# Reading a Nanobody Interface, One Mutation at a Time

The target is a CARD domain-containing protein from Culicinae, a mosquito subfamily. The binder is a nanobody, a single antibody domain that makes contact mainly through three loops, CDR1, CDR2 and CDR3. Both chains are numbered sequentially from their first residue.

Target sequence: MADEVEEVYALLSRHRLTIIRELDQTNLIQILVKNSVINVEDEEQINSEVELEKRCDQLIEVVAKDGFEKFKQFCYAIETECSQLISDLINDKLSQSNEDSKEDTTALITDDYSMENGRTA

Starting binder sequence: QVQLQESGGGLVQAGGSLRLSCAASGSIVIFDYQGWYRQAPGKQRELLASISSSGNTNYADSVKDRFTISRDNAKNTVYLQINSLKPEDTAVYYCNSFSIGSSDGFSFYWGQGTQVTVSS

This is the structural model for those sequences.
């Protein structure tokens, strides 16, 4: 089990409703193909599903499968067209790292020596 | 190691403007996203604007006509221009920088925050 694949999958799955909305309201799949985030075979597989929920599940699987690098490509590709999704994803990760400490408005000295991935999960 | 320092906050009358700055220092890595958030008393922290390493910007609907994010890579500084300020914009404003690593997961850094107070 690869930690990065599981982490991306979990993050995207928490935002299924937003992804479904973007699939319905934007050219999300075409944007991803244009930017080579997904290939034509992936596009055909996702679009073969009639239900948006199933399209969303296929999309999440394809993006998470290759870990953080694919997820980064996904984020860059959609950042102008699907800005609410980008906002939701970023805010989710920020909330995970700053659980419960947000009532204090003083300086946040959170990381002193490391940028290891375990700090946020 | 990496530290973010906000500046430019203060007391301003409604309709006024401020420019917030967020300077990065220490062992600087290219960030995938940098952004501005705010938190008013009793409310959750909200994302206002973000800018990617490629320069693409995103804004919350509540502020997109009034706020502008920009970045000066030579100075490692991100700016937030906040115009047409309203009393409901009163909050602590935070900058954040965020990296997506191939083996390290998600890493992010917060500034200390700068208070913006808008008087009616």
């Amino acid at each position: 089990m690869a930690d990065e694949v599981e982490e991306v999958y979990a993050l995207l799955s928490r935002h299924r409703l937003t992804i479904i909305r973007e699939l319905d309201q934007t050219n999300l799949i075409q944007i991803l193909v244009k930017n080579s985030v997904i290939n034509v075979e992936d596009e055909e597989q996702i679009n073969s599903e009639v239900e948006l929920e199933k399209r969303c599940d296929q999309l999440i699987e394809v993006v998470a499968k290759d870990g953080f690098e694919k997820f980064k490509q996904f984020c860059y590709a959609i950042e102008t067209e699907c800005s609410q999704l980008i906002s939701d994803l970023i805010n989710d990760k920020l909330s995970q790292s700053n659980e419960d400490s947000k009532e204090d408005t003083t300086a946040l000295i959170t990381d002193d020596y490391s940028m290891e991935n375990g700090r946020t999960a | 190691q990496v530290q973010l320092q906000e500046s430019g906050g203060g007391l301003v009358q409604a309709g006024g403007s401020l420019r917030l700055s967020c300077a990065a220092s220490g062992s600087i890595v290219i960030f995938d996203y940098q952004g501005w958030y705010r938190q008013a008393p009793g409310k959750q922290r909200e994302l206002l604007a973000s800018i990617s390493s490629s320069g693409n910007t995103n804004y919350a609907d509540s502020v997109k006509d009034r706020f502008t994010i920009s970045r000066d890579n030579a100075k490692n500084t991100v700016y937030l221009q906040i115009n047409s300020l309203k009393p409901e914009d009163t909050a602590v404003y935070y900058c954040n920088s965020f990296s997506i690593g191939s083996s390290d997961g998600f890493s992010f850094y917060w500034g200390q925050g700068t208070q913006v107070t808008v008087s009616s």

The binder sits against a mostly helical face of the target. Greasy residues there include L11, F68, F71, I86, I90 and L94, and among them lie the charged E79, K72 and K93 and the aromatic Y76. In the starting model, binder D32 forms a salt bridge with target K72, and binder Y33, S52, S54 and N56 all hydrogen-bond to target E79. Binder I100 and F106 lie against target F68 and F71.

All structures and binding effects here are computed, not measured, and they could be wrong.

Each variant is compared with the baseline, the best design so far. Try to answer each question before reading on.

## 1. S107I

What happens when S107, a small polar residue in CDR3, becomes the larger, greasy I?

Prediction: binding is essentially unchanged, so the starting design remains the baseline. Neither S107 nor I107 has a steady contact with the target, which fits the flat result. The binder shifts slightly: I100 gains target C75 but loses F68, and W110 loses N98.

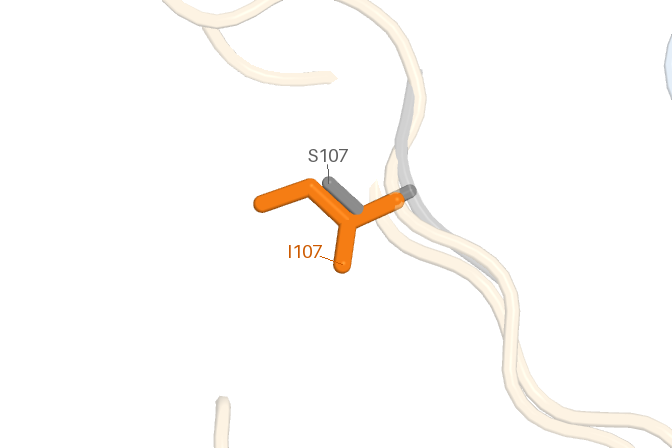
Close-up of S107I, with the old side chain in gray and the new one in orange; no target residue is close enough to be drawn. Only one of the repeated predictions is pictured each time, with dashes for its possible hydrogen bonds; a bond that most other predictions lack is treated as absent in the text.

## 2. Y33F

Y33 is in CDR1. Does it matter if the mutation to F removes its hydroxyl but keeps the ring?

Prediction: affinity stays about the same, and the baseline is kept. Y33 hydrogen-bonds to target E79 and packs against I90. F33 loses the hydrogen bond but touches C75, I86 and I90, so added greasy contact may offset the lost polar one. Elsewhere, I100 swaps target F68 for C75.

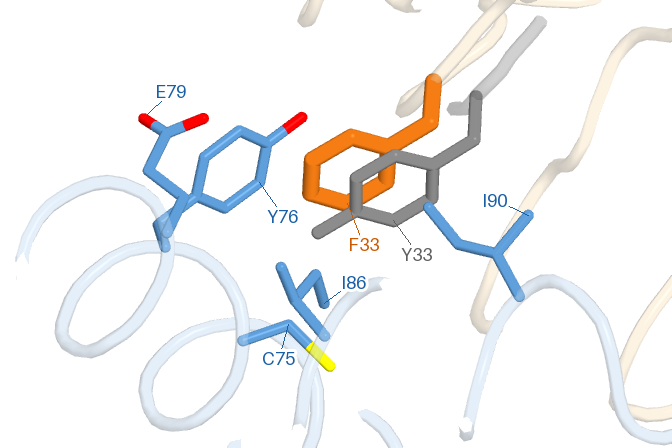
Close-up of Y33F, with target residues C75, Y76, E79, I86 and I90.

## 3. I100Q

How does the interface respond when I100 in CDR3 becomes Q, which is longer and polar?

Prediction: the mutation is expected to reduce affinity, and the baseline stands. I100 lies against target F68, F71 and K72, and its backbone hydrogen-bonds to K72. The model of the Q100 variant is too uncertain to show which contacts survive. A polar side chain is probably a poorer partner for F68 and F71.

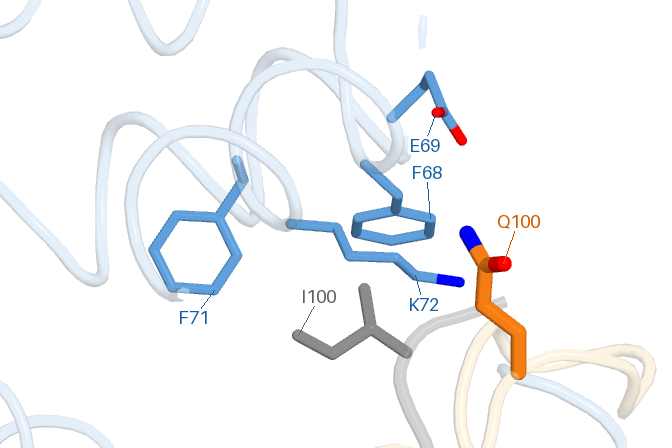
Close-up of I100Q, laid onto the earlier design's position, with target residues F68, E69, F71 and K72.

## 4. Y33M

Back at CDR1, can the flexible, greasy M stand in for Y33?

Prediction: Y33M is disfavored by the calculation and is not carried forward. The residue it replaces hydrogen-bonds to target E79 and packs on I90; no reliable placement emerges for M33. M lacks both the hydroxyl and the ring. Since F33 is tolerated in this same baseline, the missing ring is the likelier problem.

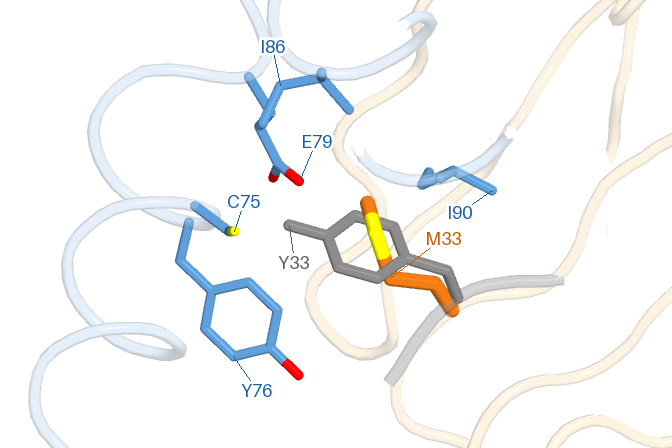
Close-up of Y33M, laid onto the earlier design's position, with target residues C75, Y76, E79, I86 and I90.

## 5. D32V

What if D32, the negatively charged CDR1 residue next to Y33, becomes the uncharged V?

Prediction: binding is reduced, and D32 stays in the baseline. D32 forms a salt bridge with target K72, and it both hydrogen-bonds to and packs against Y76. V can make neither the salt bridge nor a side-chain hydrogen bond, which plausibly explains the loss, although the variant's own contacts cannot be read with confidence.

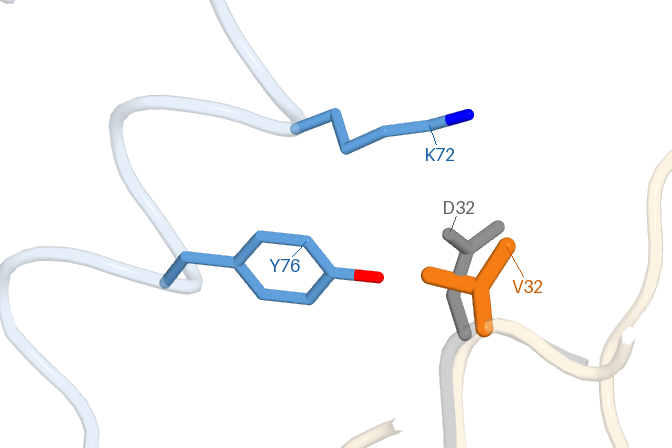
Close-up of D32V, laid onto the earlier design's position, with target residues K72 and Y76.

## 6. N58L

N58 lies in CDR2. What does exchanging its polar side chain for the greasy L do?

Prediction: N58L is expected to enhance affinity, and the variant becomes the new baseline. N58 only grazes target S83, whereas L58 packs against S87. The binder also shifts, so that Y33 gains I86, S54 loses its hydrogen bond to E79, and W110 loses N98. The gain may come from fuller contact by the larger, greasy side chain.

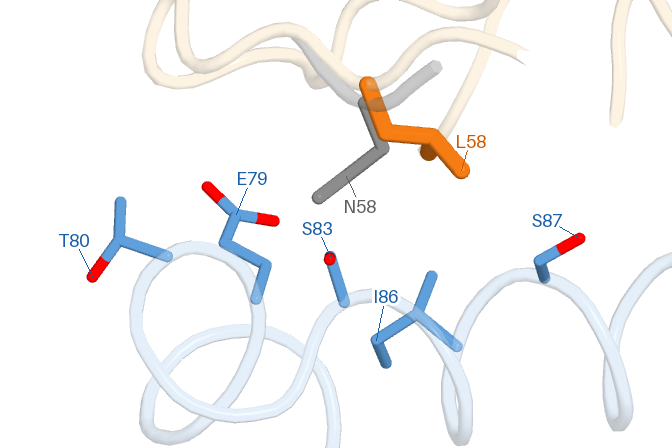
Close-up of N58L, with target residues E79, T80, S83, I86 and S87.

## 7. S52R and G105F

Two mutations arrive together: S52R in CDR2 and G105F in CDR3. Can the interface take both larger side chains?

Prediction: affinity drops sharply, and neither mutation is kept. S52 hydrogen-bonds to target E79, while G105 makes only slight contact with F68. Neither new side chain is placed reliably. Crowding is a possible cause, but the contacts do not explain the loss, and with no variant testing either mutation alone, the blame cannot be divided.

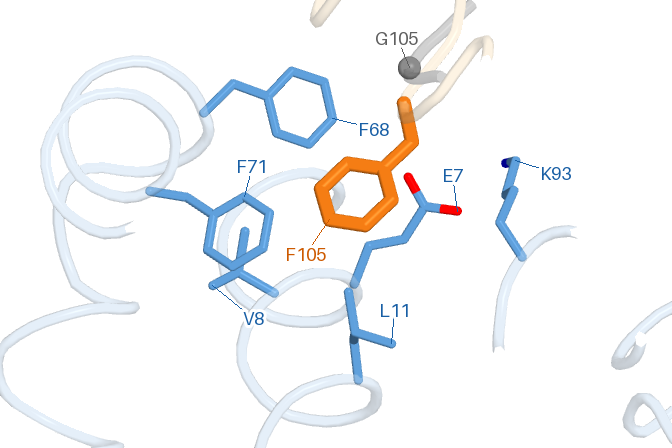
Close-up of G105F, with target residues E7, V8, L11, F68, F71 and K93.

## 8. I100V

I100 comes up again, this time with a close relative. Is V, greasy but slightly smaller, an adequate substitute?

Prediction: binding is far weaker, so I100 remains in the baseline. In this baseline, I100 packs against target F71 and K72, and its backbone hydrogen-bonds to K72. V100 has no dependable placement. Polarity cannot be the cause here, as it might be for Q100. V's smaller size may leave the contact underfilled, though so large a drop is not really explained.

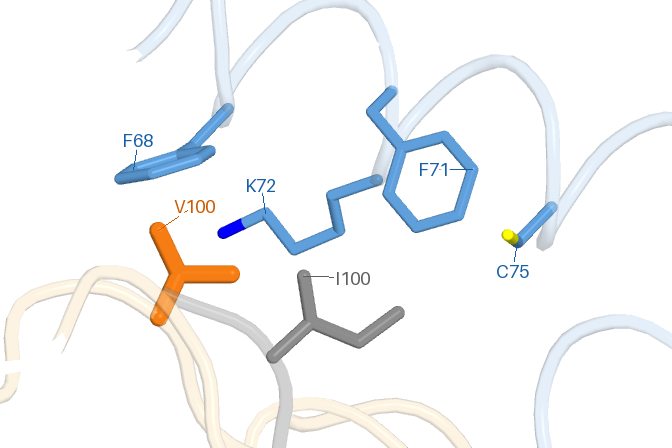
Close-up of I100V, with target residues F68, F71, K72 and C75.

## 9. Y33F, on the newer baseline

How does Y33F fare now that the baseline carries L58?

Prediction: this time the mutation is expected to reduce affinity, and Y33 is retained. Y33 now packs against target C75, Y76, I86 and I90 and hydrogen-bonds to E79. F33 keeps C75, Y76 and I86 and packs on E79, but loses I90 and the hydrogen bond. L58 also loses S87, which L47 picks up. The missing hydroxyl may cost more in this setting, yet the earlier flat result shows that its loss is not always harmful.

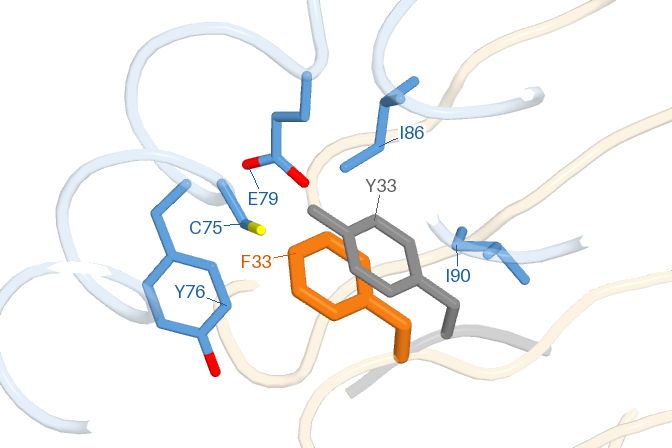
Close-up of Y33F on the newer baseline, with target residues C75, Y76, E79, I86 and I90.

## 10. S54R

What does a long, positively charged R do in place of the short S54 in CDR2?

Prediction: S54R is favored by the calculation and joins the baseline. S54 only grazes target E79. R54 packs against Y76, and its side chain hydrogen-bonds to the Y76 backbone, while the binder shifts a little. The longer side chain probably helps by reaching a partner that S cannot.

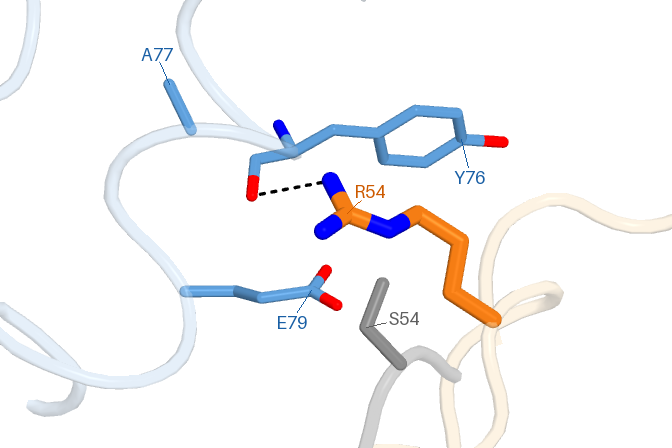
Close-up of S54R, with target residues Y76, A77 and E79.

## 11. S50I

At S50, also in CDR2, what is the effect of replacing a small polar residue with the greasy I?

Prediction: binding is improved, and I50 is carried forward. S50 has little contact with target I90, while I50 packs firmly against it. Matching one greasy side chain with another is a likely reason for the gain.

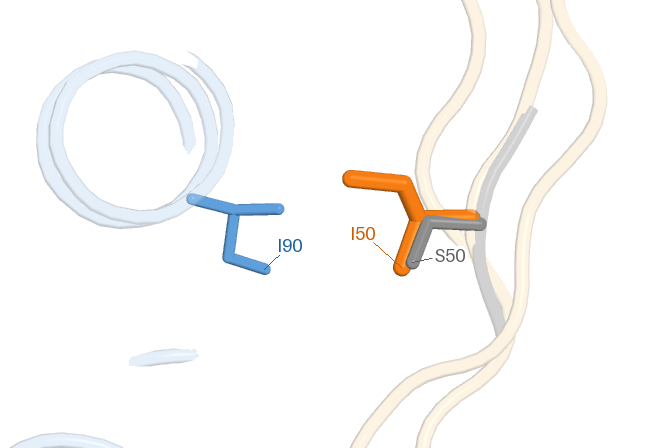
Close-up of S50I, with target residue I90.

## 12. R54S and L58N

What if R54S and L58N together return two CDR2 positions to their starting residues?

Prediction: affinity is far lower, and the baseline keeps R54 and L58. S54 loses both the hydrogen bond to the target's Y76 backbone and the packing on Y76, and is left grazing E79. N58 still packs on S83 but loses S87. Losing these contacts plausibly weakens binding. The result agrees with the separate gains from N58L and S54R, but does not show how the loss is shared.

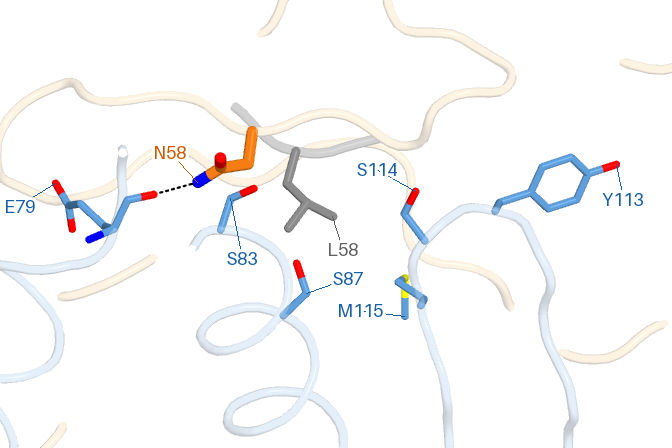
Close-up of L58N, with target residues E79, S83, S87, Y113, S114 and M115.

## 13. F98V and F108A

Two CDR3 rings are trimmed at once, by F98V and F108A. Does the interface suffer or adapt?

Prediction: the pair is expected to enhance affinity, and both mutations enter the baseline. V98 keeps target I90 and trades K93 for L94; A108 keeps L94 and trades S97 for K93. As the binder shifts, F106 gains L11 and a backbone hydrogen bond to K93, and I100 exchanges C75 for F68. Smaller side chains may allow a closer fit, but neither mutation can be credited alone.

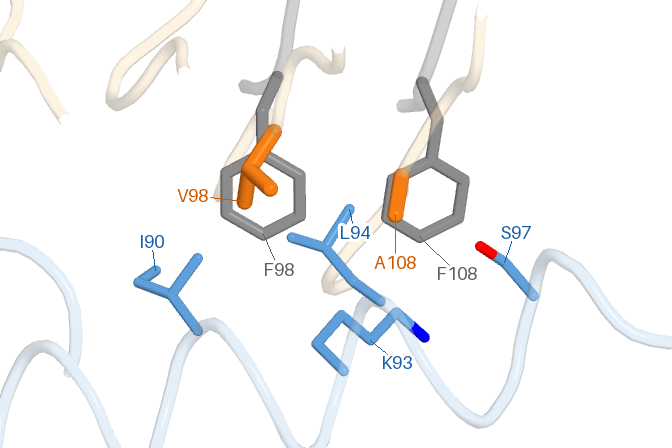
Close-up of F108A and F98V, with target residues I90, K93, L94 and S97.

## 14. F106Q

F106 is a large aromatic residue in CDR3. What does the polar Q do there?

Prediction: binding is roughly unchanged, and the baseline keeps F106. That is surprising, because F106 packs against target L11, F68, F71 and K93 and its backbone hydrogen-bonds to K93, while Q106 has no steady contact. The binder shifts: V98 trades I90 for K93, I100 gains C75 and I90, and Y33 loses C75 and Y76. The new contacts may compensate, but they do not clearly account for the result.

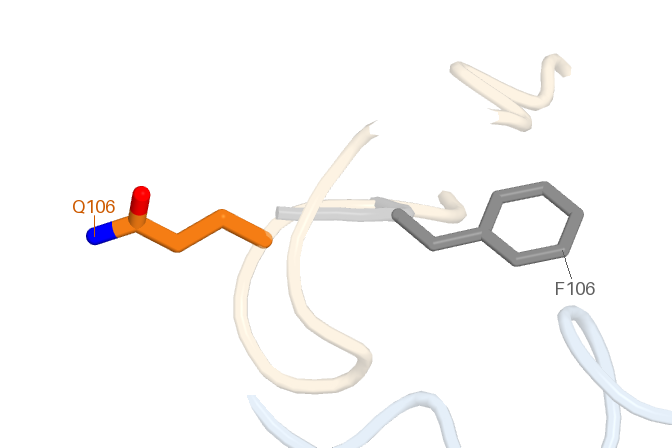
Close-up of F106Q, with the old binder laid onto the new position; no target residue is close enough to be drawn.

## 15. S53L

In CDR2, can S53 give way to the larger, greasy L?

Prediction: the calculation sees no real difference, and S53 stays. S53 hydrogen-bonds to target Y76; L53 loses that bond and only brushes the same residue as the binder shifts. This hydrogen bond therefore seems to contribute little by itself, or the shift makes up for it.

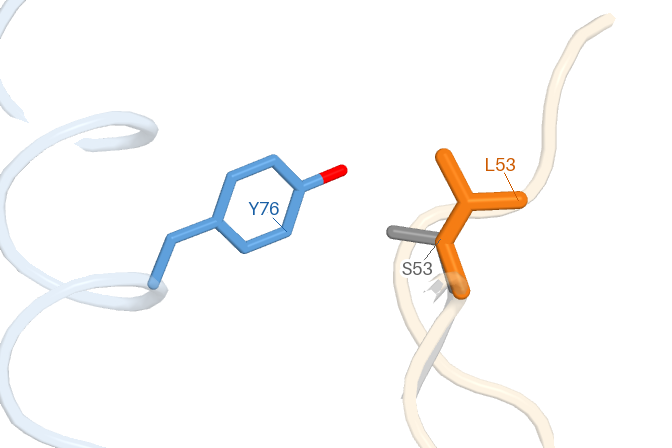
Close-up of S53L, with the old binder laid onto the new position and target residue Y76.

## The best design

The best design is the baseline left after the S53L comparison. It carries S50I, S54R, N58L, F98V and F108A, and its predicted binding is far better than that of the start.

Final binder sequence: QVQLQESGGGLVQAGGSLRLSCAASGSIVIFDYQGWYRQAPGKQRELLAIISSRGNTLYADSVKDRFTISRDNAKNTVYLQINSLKPEDTAVYYCNSVSIGSSDGFSAYWGQGTQVTVSS

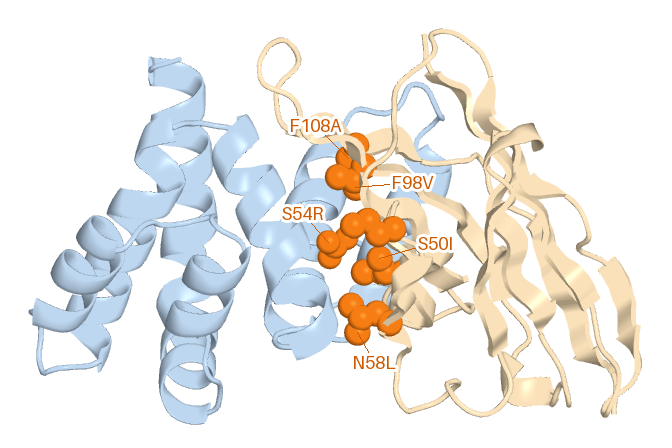
The whole final complex, with the target in pale blue, the binder in pale orange, and the side chains that differ from the start as orange spheres.

## What this target wants from a binder

The predictions favor a greasy core with polar contacts around it. At position 100, I is preferred against target F68, F71 and K72; both Q and V are costly, so neither polarity nor a slightly smaller side chain suits the site. At position 33, an aromatic residue is favored: M is worse, F ranges from neutral to worse, and Y is the safest choice, reaching both the greasy residues and E79. At position 32, D suits K72 and Y76, and the uncharged V does not.

In CDR2, the predictions favor I50 against I90, a long R54 that reaches Y76, and a greasy L58 near S83 and I86. S52 and N56 both hydrogen-bond to E79 in the final model, but N56 is never varied, and S52 changes only alongside G105. That pairing, S52R with G105F, is best avoided, though which mutation does the harm is unknown.

In CDR3, V98 and A108 work well as a pair beside L94, with their separate contributions unresolved. Positions 53, 106 and 107 look tolerant of the single changes tried. F106 carries the broader lesson: a residue with many modelled contacts is not always one that predicted binding depends on.